The surface covered by the binder lay on the RpiB/LacA/LacB family sugar-phosphate isomerase of Abiotrophia defectiva. It comprised a helical stretch near the N-terminus, the start of a helix much later in the chain, and the adjoining loops. The binder was a 112-residue nanobody. All structures and all effects on binding described here came from a prediction model, not from laboratory experiments.

The target sequence, possibly a single domain of the protein, was: MKLYITGDHQAQPYLACLKENLNAQPNTFDIEWIDPEEALDPINRYHSLALKTAADPESFGVIIEEFGMASFMIATKTKGLIATTVSDERTAYMSRQHNNAHLITIGPELVSIPQAMRIIKSFLAADYDGGRHQIRVDMLNALC

The starting nanobody was: EVQLVESGGGLVQAGGSLRLSCVASGIILEGGLNAWYRQPPGNERDWVATISDDLTAYADSVKGRFTVSRDNAKNTLYLQMNSLEPEDTATYYCWDFRYKIWGQGTLVTVSS

Backbone model:
């Protein structure tokens, strides 16, 4: 399973530390770190990651920027993608399990690196519980 | 007054060691993200190391030779530099993520 992670150039020391410590942990995900310094302005960069995630239903995305709000708003405009902004492990877990979220946003201004690692771990550990939540998820996806 | 003050720089032979200190005043380092950067002569400022709680990360060029640490009781950030090479010659700066402030820097010169 694929995990796409991107962020904000201004958060370089945060991203570098997160990358090092996530890569050191055993995991079953193929993590693709997308360099925040490249090519696209931030809006198009976050939208591109959202489109990549939406195109592969077995993939997941994480966007790490400032407060997590701009990337969240951009991701929610992507058809077929359920995204949420999170600042704690329980919200991340429940967004996966109850709402079939495939992308989360995290704000380094709000969330420490150790907590970001716990959030990502909880998000990826959860499985979607489709039966009782599916009607609500279908209604959400029909809105855009 | 909020400031970061680096010290411990100097001239050292290749293969030697130095320990840099960064004393914070007006802010508390505990619980925050701090980093060391360096600016080689005539070049841009490069990231060296990050510490956040017990998590650390290092640039590839210094991994295994440098160790970042923090003494919360003394409100001081450290960089232990071992096996120094001439390419490590730079002005070293400490940085605080929350307040977005830099120290004034301390010069490290490594002679061959």
């Amino acid at each position: 399973m694929k995990l796409y992670i991107t962020g904000d150039h201004q958060a370089q020391p945060y991203l570098a530390c997160l990358k090092e410590n996530l890569n050191a942990q055993p995991n079953t995900f193929d993590i693709e770190w997308i360099d925040p310094e490249e090519a696209l302005d931030p809006i198009n960069r976050y939208h591109s990651l959202a489109l990549k995630t939406a195109a592969d239903p077995e993939s997941f995305g994480v966007i790490i920027e400032e407060f997590g709000m701009a990337s969240f708003m951009i991701a929610t405009k992507t058809k077929g993608l359920i995204a949420t902004t999170v600042s704690d492990e329980r919200t991340a877990y429940m967004s996966r399990q109850h709402n079939n979220a495939h992308l989360i946003t995290i704000g380094p201004e709000l969330v420490s690196i150790p907590q970001a690692m716990r959030i990502i771990k909880s998000f990826l550990a959860a499985d979607y519980d489709g039966g009782r939540h599916q009607i609500r998820v279908d209604m959400l996806n029909a809105l855009c | 007054e909020v400031q970061l003050v680096e010290s411990g720089g100097g001239l050292v032979q290749a293969g030697g060691s130095l320990r840099l200190s960064c004393v914070a005043s007006g802010i508390i380092l505990e619980g925050g993200l701090n980093a060391w950067y360096r600016q080689p002569p005539g070049n841009e400022r490069d990231w060296v190391a990050t510490i956040s709680d017990d998590l650390t990360a290092y640039a590839d060029s210094v991994k295994g030779r440098f160790t970042v640490s923090r003494d919360n009781a003394k409100n001081t950030l450290y960089l232990q530099m071992n096996s120094l090479e001439p390419e490590d010659t730079a002005t070293y700066y400490c940085w605080d993520f929350r307040y977005k402030i830099w120290g004034q820097g301390t010069l490290v010169t490594v002679s061959s």

Residues are numbered sequentially along each chain, not by an antibody scheme. At the outset, the binder's CDR1 touched Tyr14 and Ile113 of the target, CDR2 spanned both helices, and CDR3 reached target Pro13, Pro108 and Glu109. From the framework, Trp47 lay against target Pro13 and Ala16, and Lys63 paired with target Glu20. Each trial altered the best binder so far, called the parent sequence, and was judged against it.

## Trial 1: Position 33

Lysine in place of Leu33, in CDR1, was predicted to be strongly deleterious. Leucine had packed against the target's Tyr14 and Ile113, whereas the variant could not be placed reliably. A charge was probably costly to bury between these two largely nonpolar side chains.

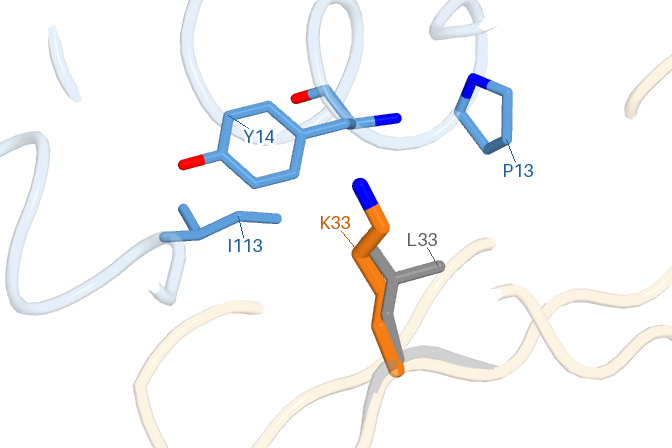
Lysine in place of Leu33, overlaid on the parent's pose near target Pro13, Tyr14 and Ile113, with the old side chain gray, the new one orange and target residues blue. These views use one predicted model apiece and draw its polar contacts as dashes; some don't hold up in repeat predictions, and the text doesn't count them.

## Trial 2: Position 52

With leucine in place of Ser52, in CDR2, the nanobody was expected to be a much weaker binder. Serine had rested on target Ile113, and no dependable pose remained after the change. Despite that hydrophobic neighbor, the site seemed ill suited to a bulky, branched hydrocarbon.

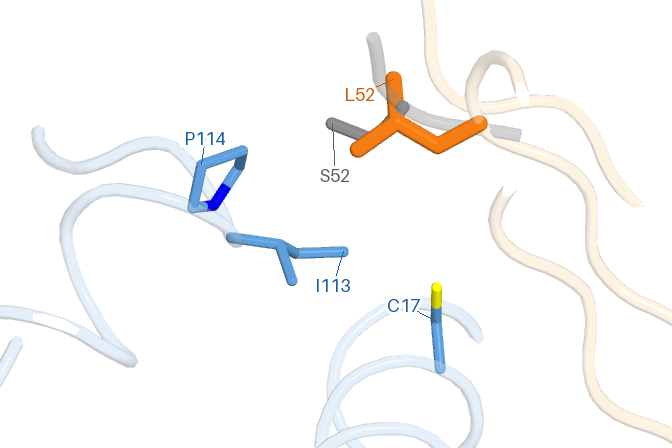
Leucine in place of Ser52, beside target Cys17, Ile113 and Pro114.

## Trial 3: Position 58

Valine in place of Tyr58, in CDR2, was favored by the calculation. Neither residue made a consistent contact with the target, so the interface offered no explanation. Val58 was carried forward in the parent sequence.

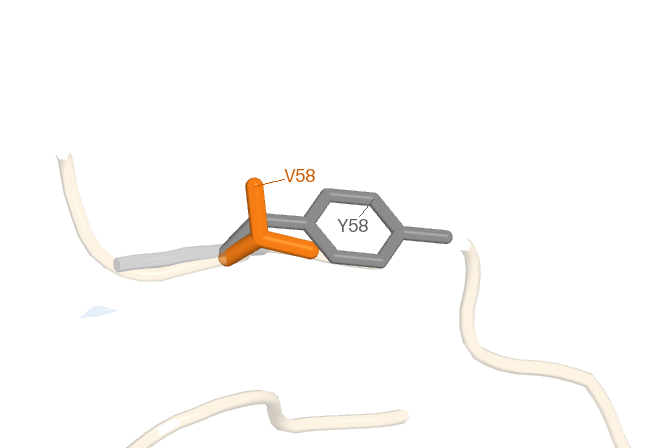
Valine in place of Tyr58, with no target residue near enough to be drawn.

## Trial 4: Position 52

Asparagine in place of Ser52 was predicted to be beneficial. It kept the packing on target Ile113, added a hydrogen bond to that residue's backbone, and reached Pro114. Backbone groups at the start of a helix often lack partners, and the short amide plausibly supplied one. Asn52 joined the parent sequence.

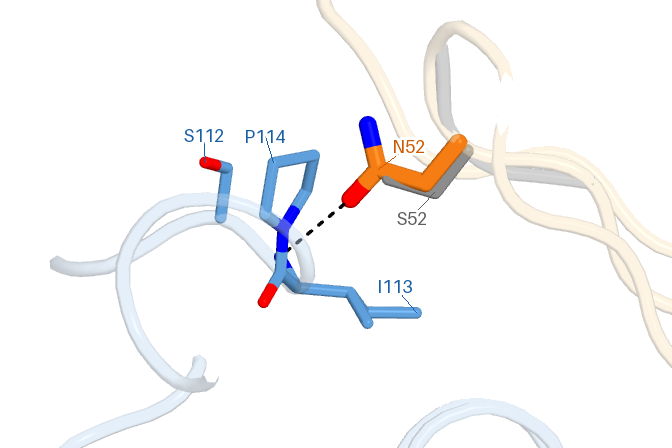
Asparagine in place of Ser52, beside target Ser112, Ile113 and Pro114.

## Trial 5: Position 35

The calculation strongly disfavored arginine in place of Ala35, in CDR1. Alanine had only grazed target Pro13, and with arginine the binding mode became uncertain. The space over the proline ring probably could not accommodate a long, charged side chain.

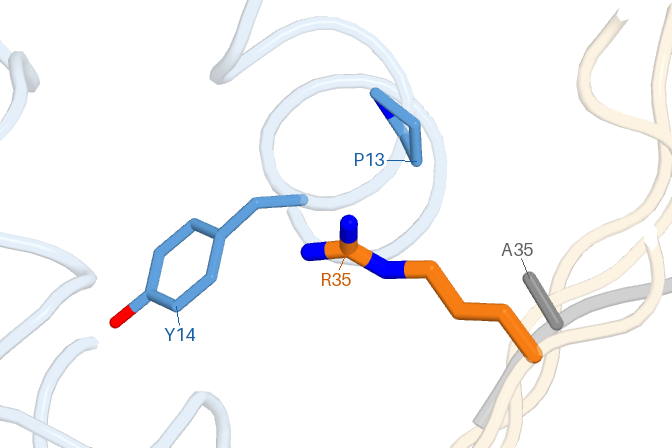
Arginine in place of Ala35, near target Pro13 and Tyr14.

## Trial 6: Position 57

Lysine in place of Ala57, in CDR2, was predicted to be very harmful. It retained alanine's contacts with target Cys17 and Glu20, added Ala16, and formed a salt bridge with Glu20. However, the binder's Lys63 lost its own bridge to that glutamate. One ion pair had merely replaced another, perhaps at the cost of crowding the helix.

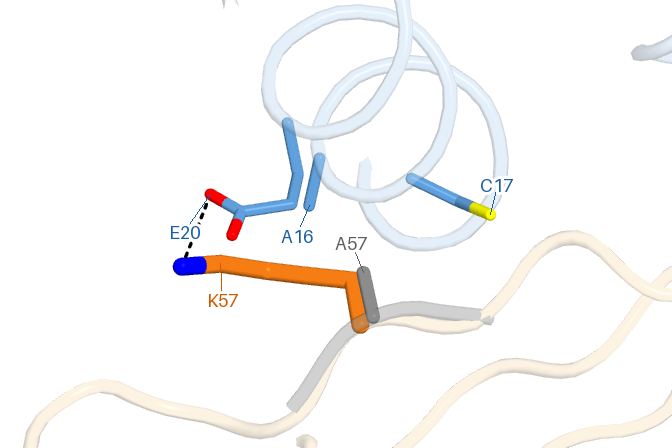
Lysine in place of Ala57, beside target Ala16, Cys17 and Glu20.

## Trial 7: Position 100

A much weaker binder was expected with glycine in place of Lys100, in CDR3. The lysine's salt bridge to target Glu109 disappeared, and glycine made no lasting contact. The ion pair probably helped secure this edge of the interface, although glycine may also have loosened the loop.

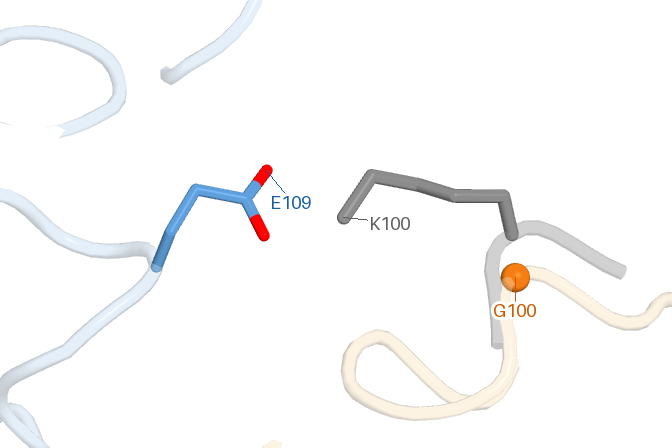
Glycine in place of Lys100, with target Glu109.

## Trial 8: Position 52

Lysine in place of Asn52 was strongly disfavored by the calculation. Asparagine had hydrogen-bonded to the backbone of target Ile113 and touched Pro114, but the variant had no credible pose. Lysine was probably too long, and the start of a helix tends to be unwelcoming to positive charge.

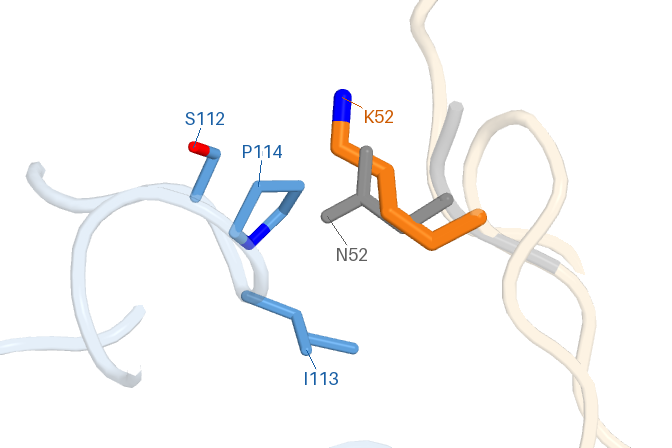
Lysine in place of Asn52, near target Ser112, Ile113 and Pro114.

## Trial 9: Positions 53 and 55

Lysine in place of Asp53 and isoleucine in place of Leu55, both in CDR2, were together predicted to be deleterious. Lys53 kept the contact with target Pro114 and added Ser112, while Ile55 matched leucine's contacts with target Asn21, Ile113 and Pro114. The binder's Asn52, however, no longer touched Pro114. The loop may have shifted, but neither change could be singled out.

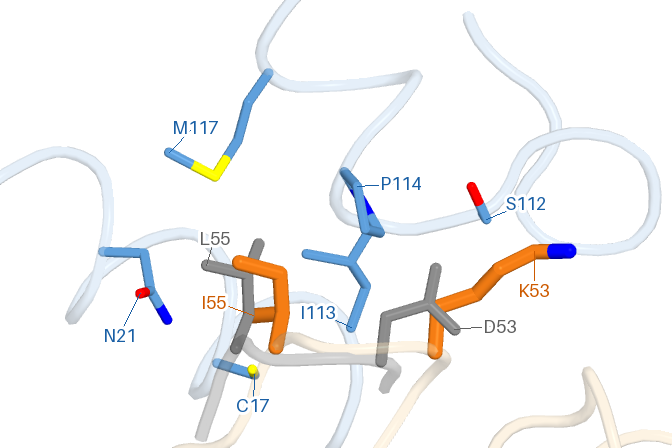
Lysine in place of Asp53 and isoleucine in place of Leu55, near target Cys17, Asn21, Ser112, Ile113, Pro114 and Met117.

## Trial 10: Position 52

Alanine in place of Asn52 was predicted to be harmful. It still touched target Ile113 but gave up both the backbone hydrogen bond and the Pro114 contact. These were the interactions gained in trial 4, which suggested that small size alone was insufficient here.

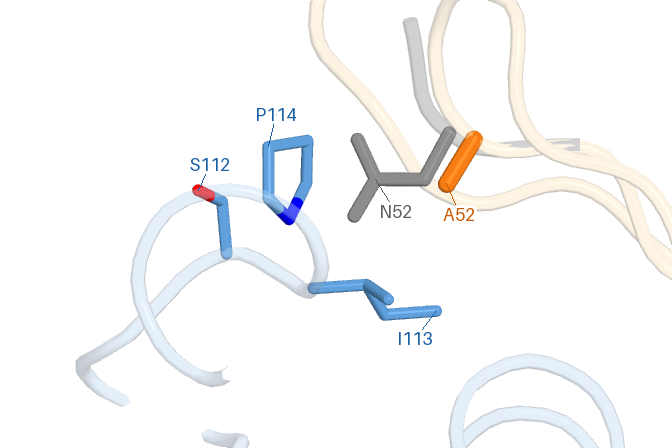
Alanine in place of Asn52, beside target Ser112, Ile113 and Pro114.

## Trial 11: Positions 52 and 56

The variant with methionine in place of Asn52 and glutamate in place of Thr56, in CDR2, was expected to be a weaker binder. Met52 lay against target Ser112 and Ile113, without the hydrogen bond or the Pro114 contact. Glu56 preserved threonine's main-chain hydrogen bond to target Asn21. The losses at position 52 were a plausible cause, though the changes were not tested separately.

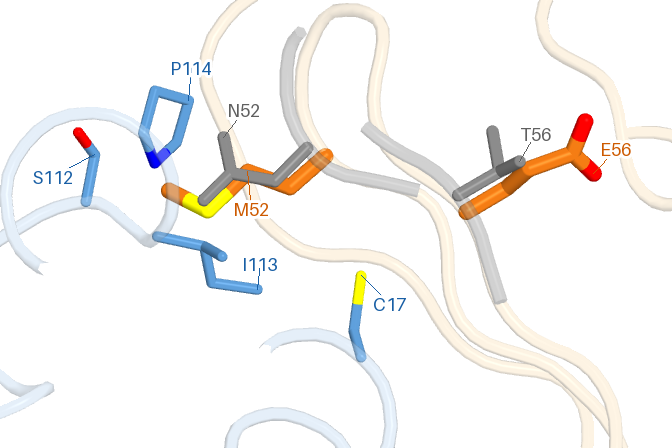
Methionine in place of Asn52 and glutamate in place of Thr56, near target Cys17, Ser112, Ile113 and Pro114.

## Trial 12: Position 55

The calculation disfavored asparagine in place of Leu55. The amide gained a hydrogen bond to target Asn21 and still packed against Asn21 and Ile113, but it lost Pro114. The new polar interaction apparently did not repay the loss of leucine's nonpolar surface between the two helices.

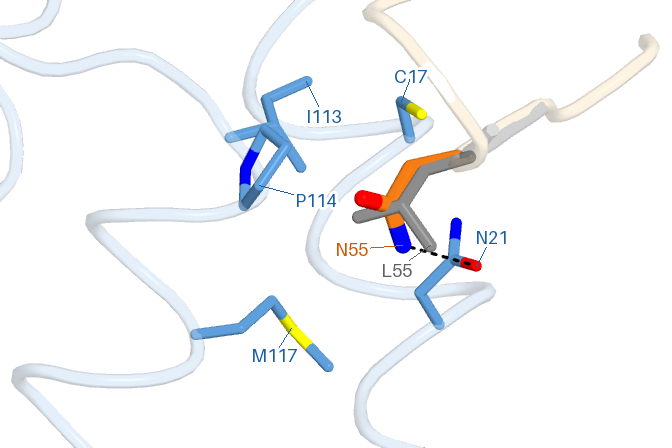
Asparagine in place of Leu55, among target Cys17, Asn21, Ile113, Pro114 and Met117.

## Trial 13: Position 55

Glycine in place of Leu55 was predicted to be severely deleterious. With no side chain to span target Asn21, Ile113 and Pro114, the nanobody could not be positioned with confidence. The penalty exceeded that for asparagine, consistent with a need to fill this space, though added loop flexibility may have contributed.

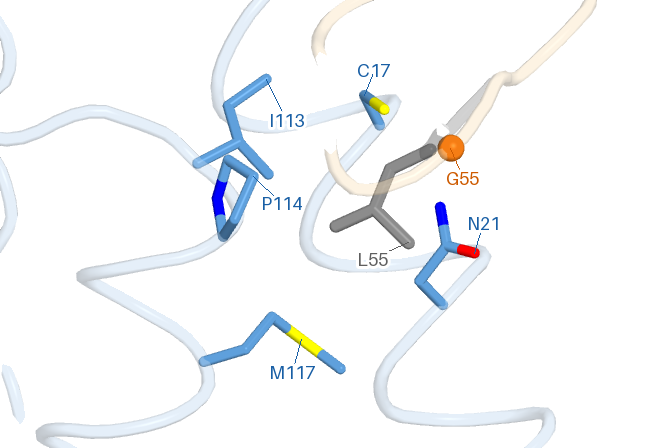
Glycine in place of Leu55, overlaid on the parent's pose near target Cys17, Asn21, Ile113, Pro114 and Met117.

## Trial 14: Position 97

With isoleucine in place of Phe97, in CDR3, a far weaker binder was expected. Phenylalanine had covered target Pro108 and Glu109, whereas isoleucine reached only Pro108. Elsewhere, the binder's Tyr37 met target Pro13, and Lys100 gained a salt bridge to target Glu66. These additions did not compensate, suggesting that the broad, flat ring mattered more than hydrophobicity alone.

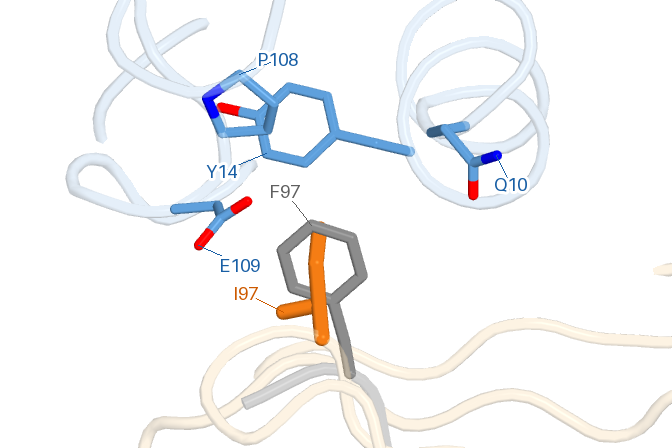
Isoleucine in place of Phe97, near target Gln10, Tyr14, Pro108 and Glu109.

## Trial 15: Position 33

Tyrosine in place of Leu33 was predicted to be neutral. It kept the contacts with target Tyr14 and Ile113 and added Pro13, which the binder's Tyr37 now also touched. The site thus seemed to tolerate a larger uncharged residue without rewarding it, and the parent sequence retained leucine.

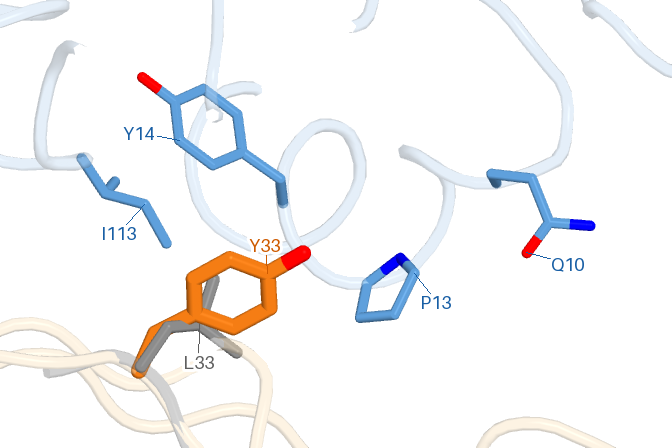
Tyrosine in place of Leu33, beside target Gln10, Pro13, Tyr14 and Ile113.

## Trial 16: Positions 52 and 97

Lysine in place of both Asn52 and Phe97 was predicted to be highly harmful. The original residues had engaged target Ile113 and Pro114, and Pro108 and Glu109, respectively, but the variant yielded no trustworthy pose. Lys52 alone had done the same in trial 8, so the effect of Lys97 remained unknown.

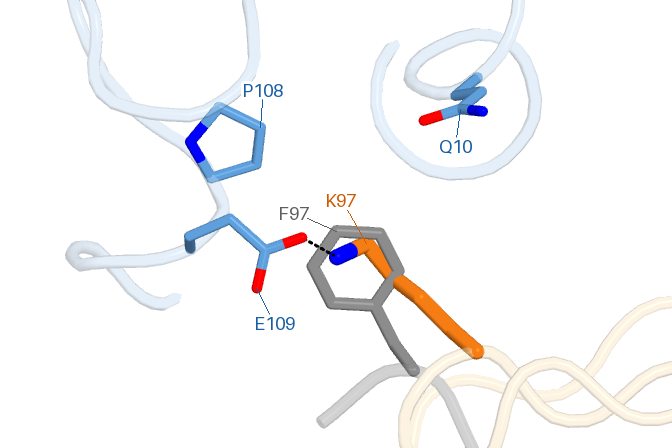
Lysine in place of Phe97, near target Gln10, Pro108 and Glu109.

## Trial 17: Positions 52 and 56

Leucine in place of Asn52, combined with isoleucine in place of Thr56, was heavily disfavored by the calculation. Leu52 touched only target Ile113, Ile56 merely brushed target Cys17, Glu20 and Asn21, and both positions lost their hydrogen bonds. The binder's Leu33 and Asp53 left target Ile113 and Pro114, respectively, while its Ala35 and Tyr37 gained packing on target Pro13 and its Trp47 on target Gln12. The nanobody appeared to have tilted away from the later helix. Leu52 had already been disfavored in trial 2, leaving the share of Ile56 unclear.

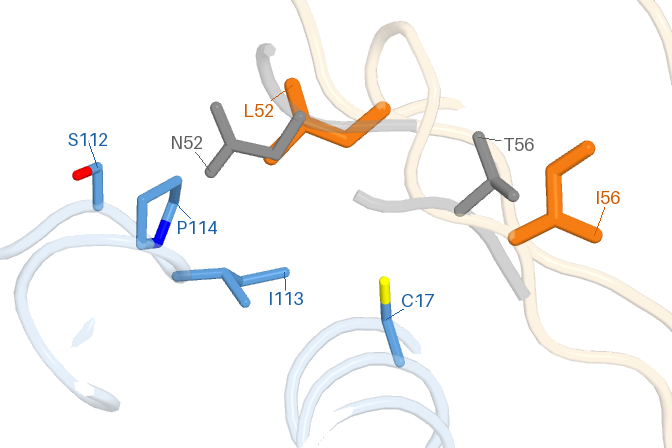
Leucine in place of Asn52 and isoleucine in place of Thr56, near target Cys17, Ser112, Ile113 and Pro114.

## Trial 18: Positions 33 and 35

Isoleucine in place of Leu33 and valine in place of Ala35 were jointly predicted to be helpful. Ile33 maintained the packing on target Tyr14 and Ile113, and Val35 settled against target Pro13, which alanine had scarcely reached. The binder's Phe97 exchanged its contact with target Glu109 for Ala11 and Tyr14. A snugger nonpolar fit was a reasonable explanation, although neither change was isolated. Both were kept.

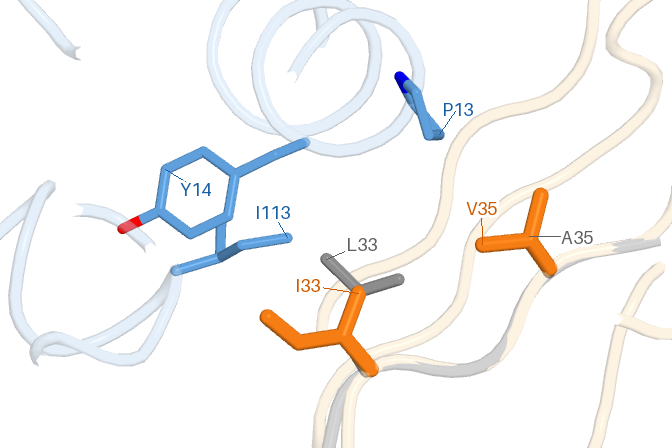
Isoleucine in place of Leu33 and valine in place of Ala35, beside target Pro13, Tyr14 and Ile113.

## The design and its target

The best design overall carried Ile33, Val35, Asn52 and Val58. It was expected to be a much stronger binder than the starting nanobody, and its interface was predicted with confidence.

Its sequence was: EVQLVESGGGLVQAGGSLRLSCVASGIILEGGINVWYRQPPGNERDWVATINDDLTAVADSVKGRFTVSRDNAKNTLYLQMNSLEPEDTATYYCWDFRYKIWGQGTLVTVSS

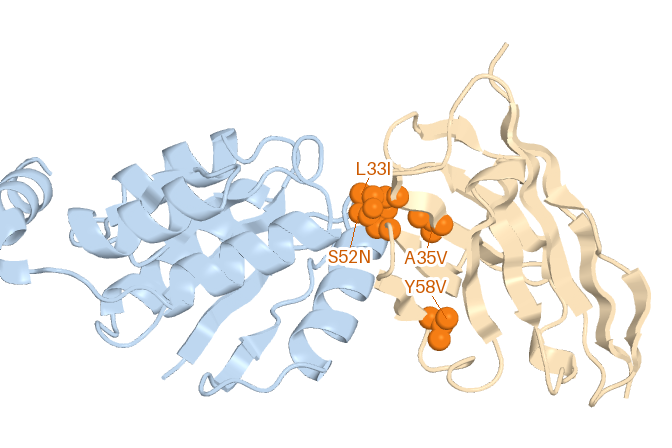
The whole final complex, with the target pale blue, the binder pale orange and the side chains that differ from the start as orange spheres.

The predictions favored nonpolar packing over the target's Pro13, Tyr14, Ile113 and Pro114. On the binder, this meant an uncharged, largely hydrophobic residue at 33, a compact one at 35, leucine at 55 between the helices, and phenylalanine at 97 over target Pro108. At 52, asparagine was preferred, probably because it both fitted and hydrogen-bonded to the target's backbone. Valine was favored at 58 without any evident contact. Around this core, the modelled interface retained hydrogen bonds from binder Thr50 and Thr56 to target Pro13 and Asn21, and salt bridges from binder Lys63 and Lys100 to target Glu20 and Glu109. Trp47 also packed on the N-terminal helix, though it was never varied.

The calculations argued against positive charge at binder positions 33, 35 and 52, against a lysine at 57 competing for target Glu20, and against nonpolar replacements for Asn52. They also disfavored trimming Leu55, Phe97 or Lys100. Overall, they favored close-fitting side chains that preserved the existing hydrogen bonds and ion pairs.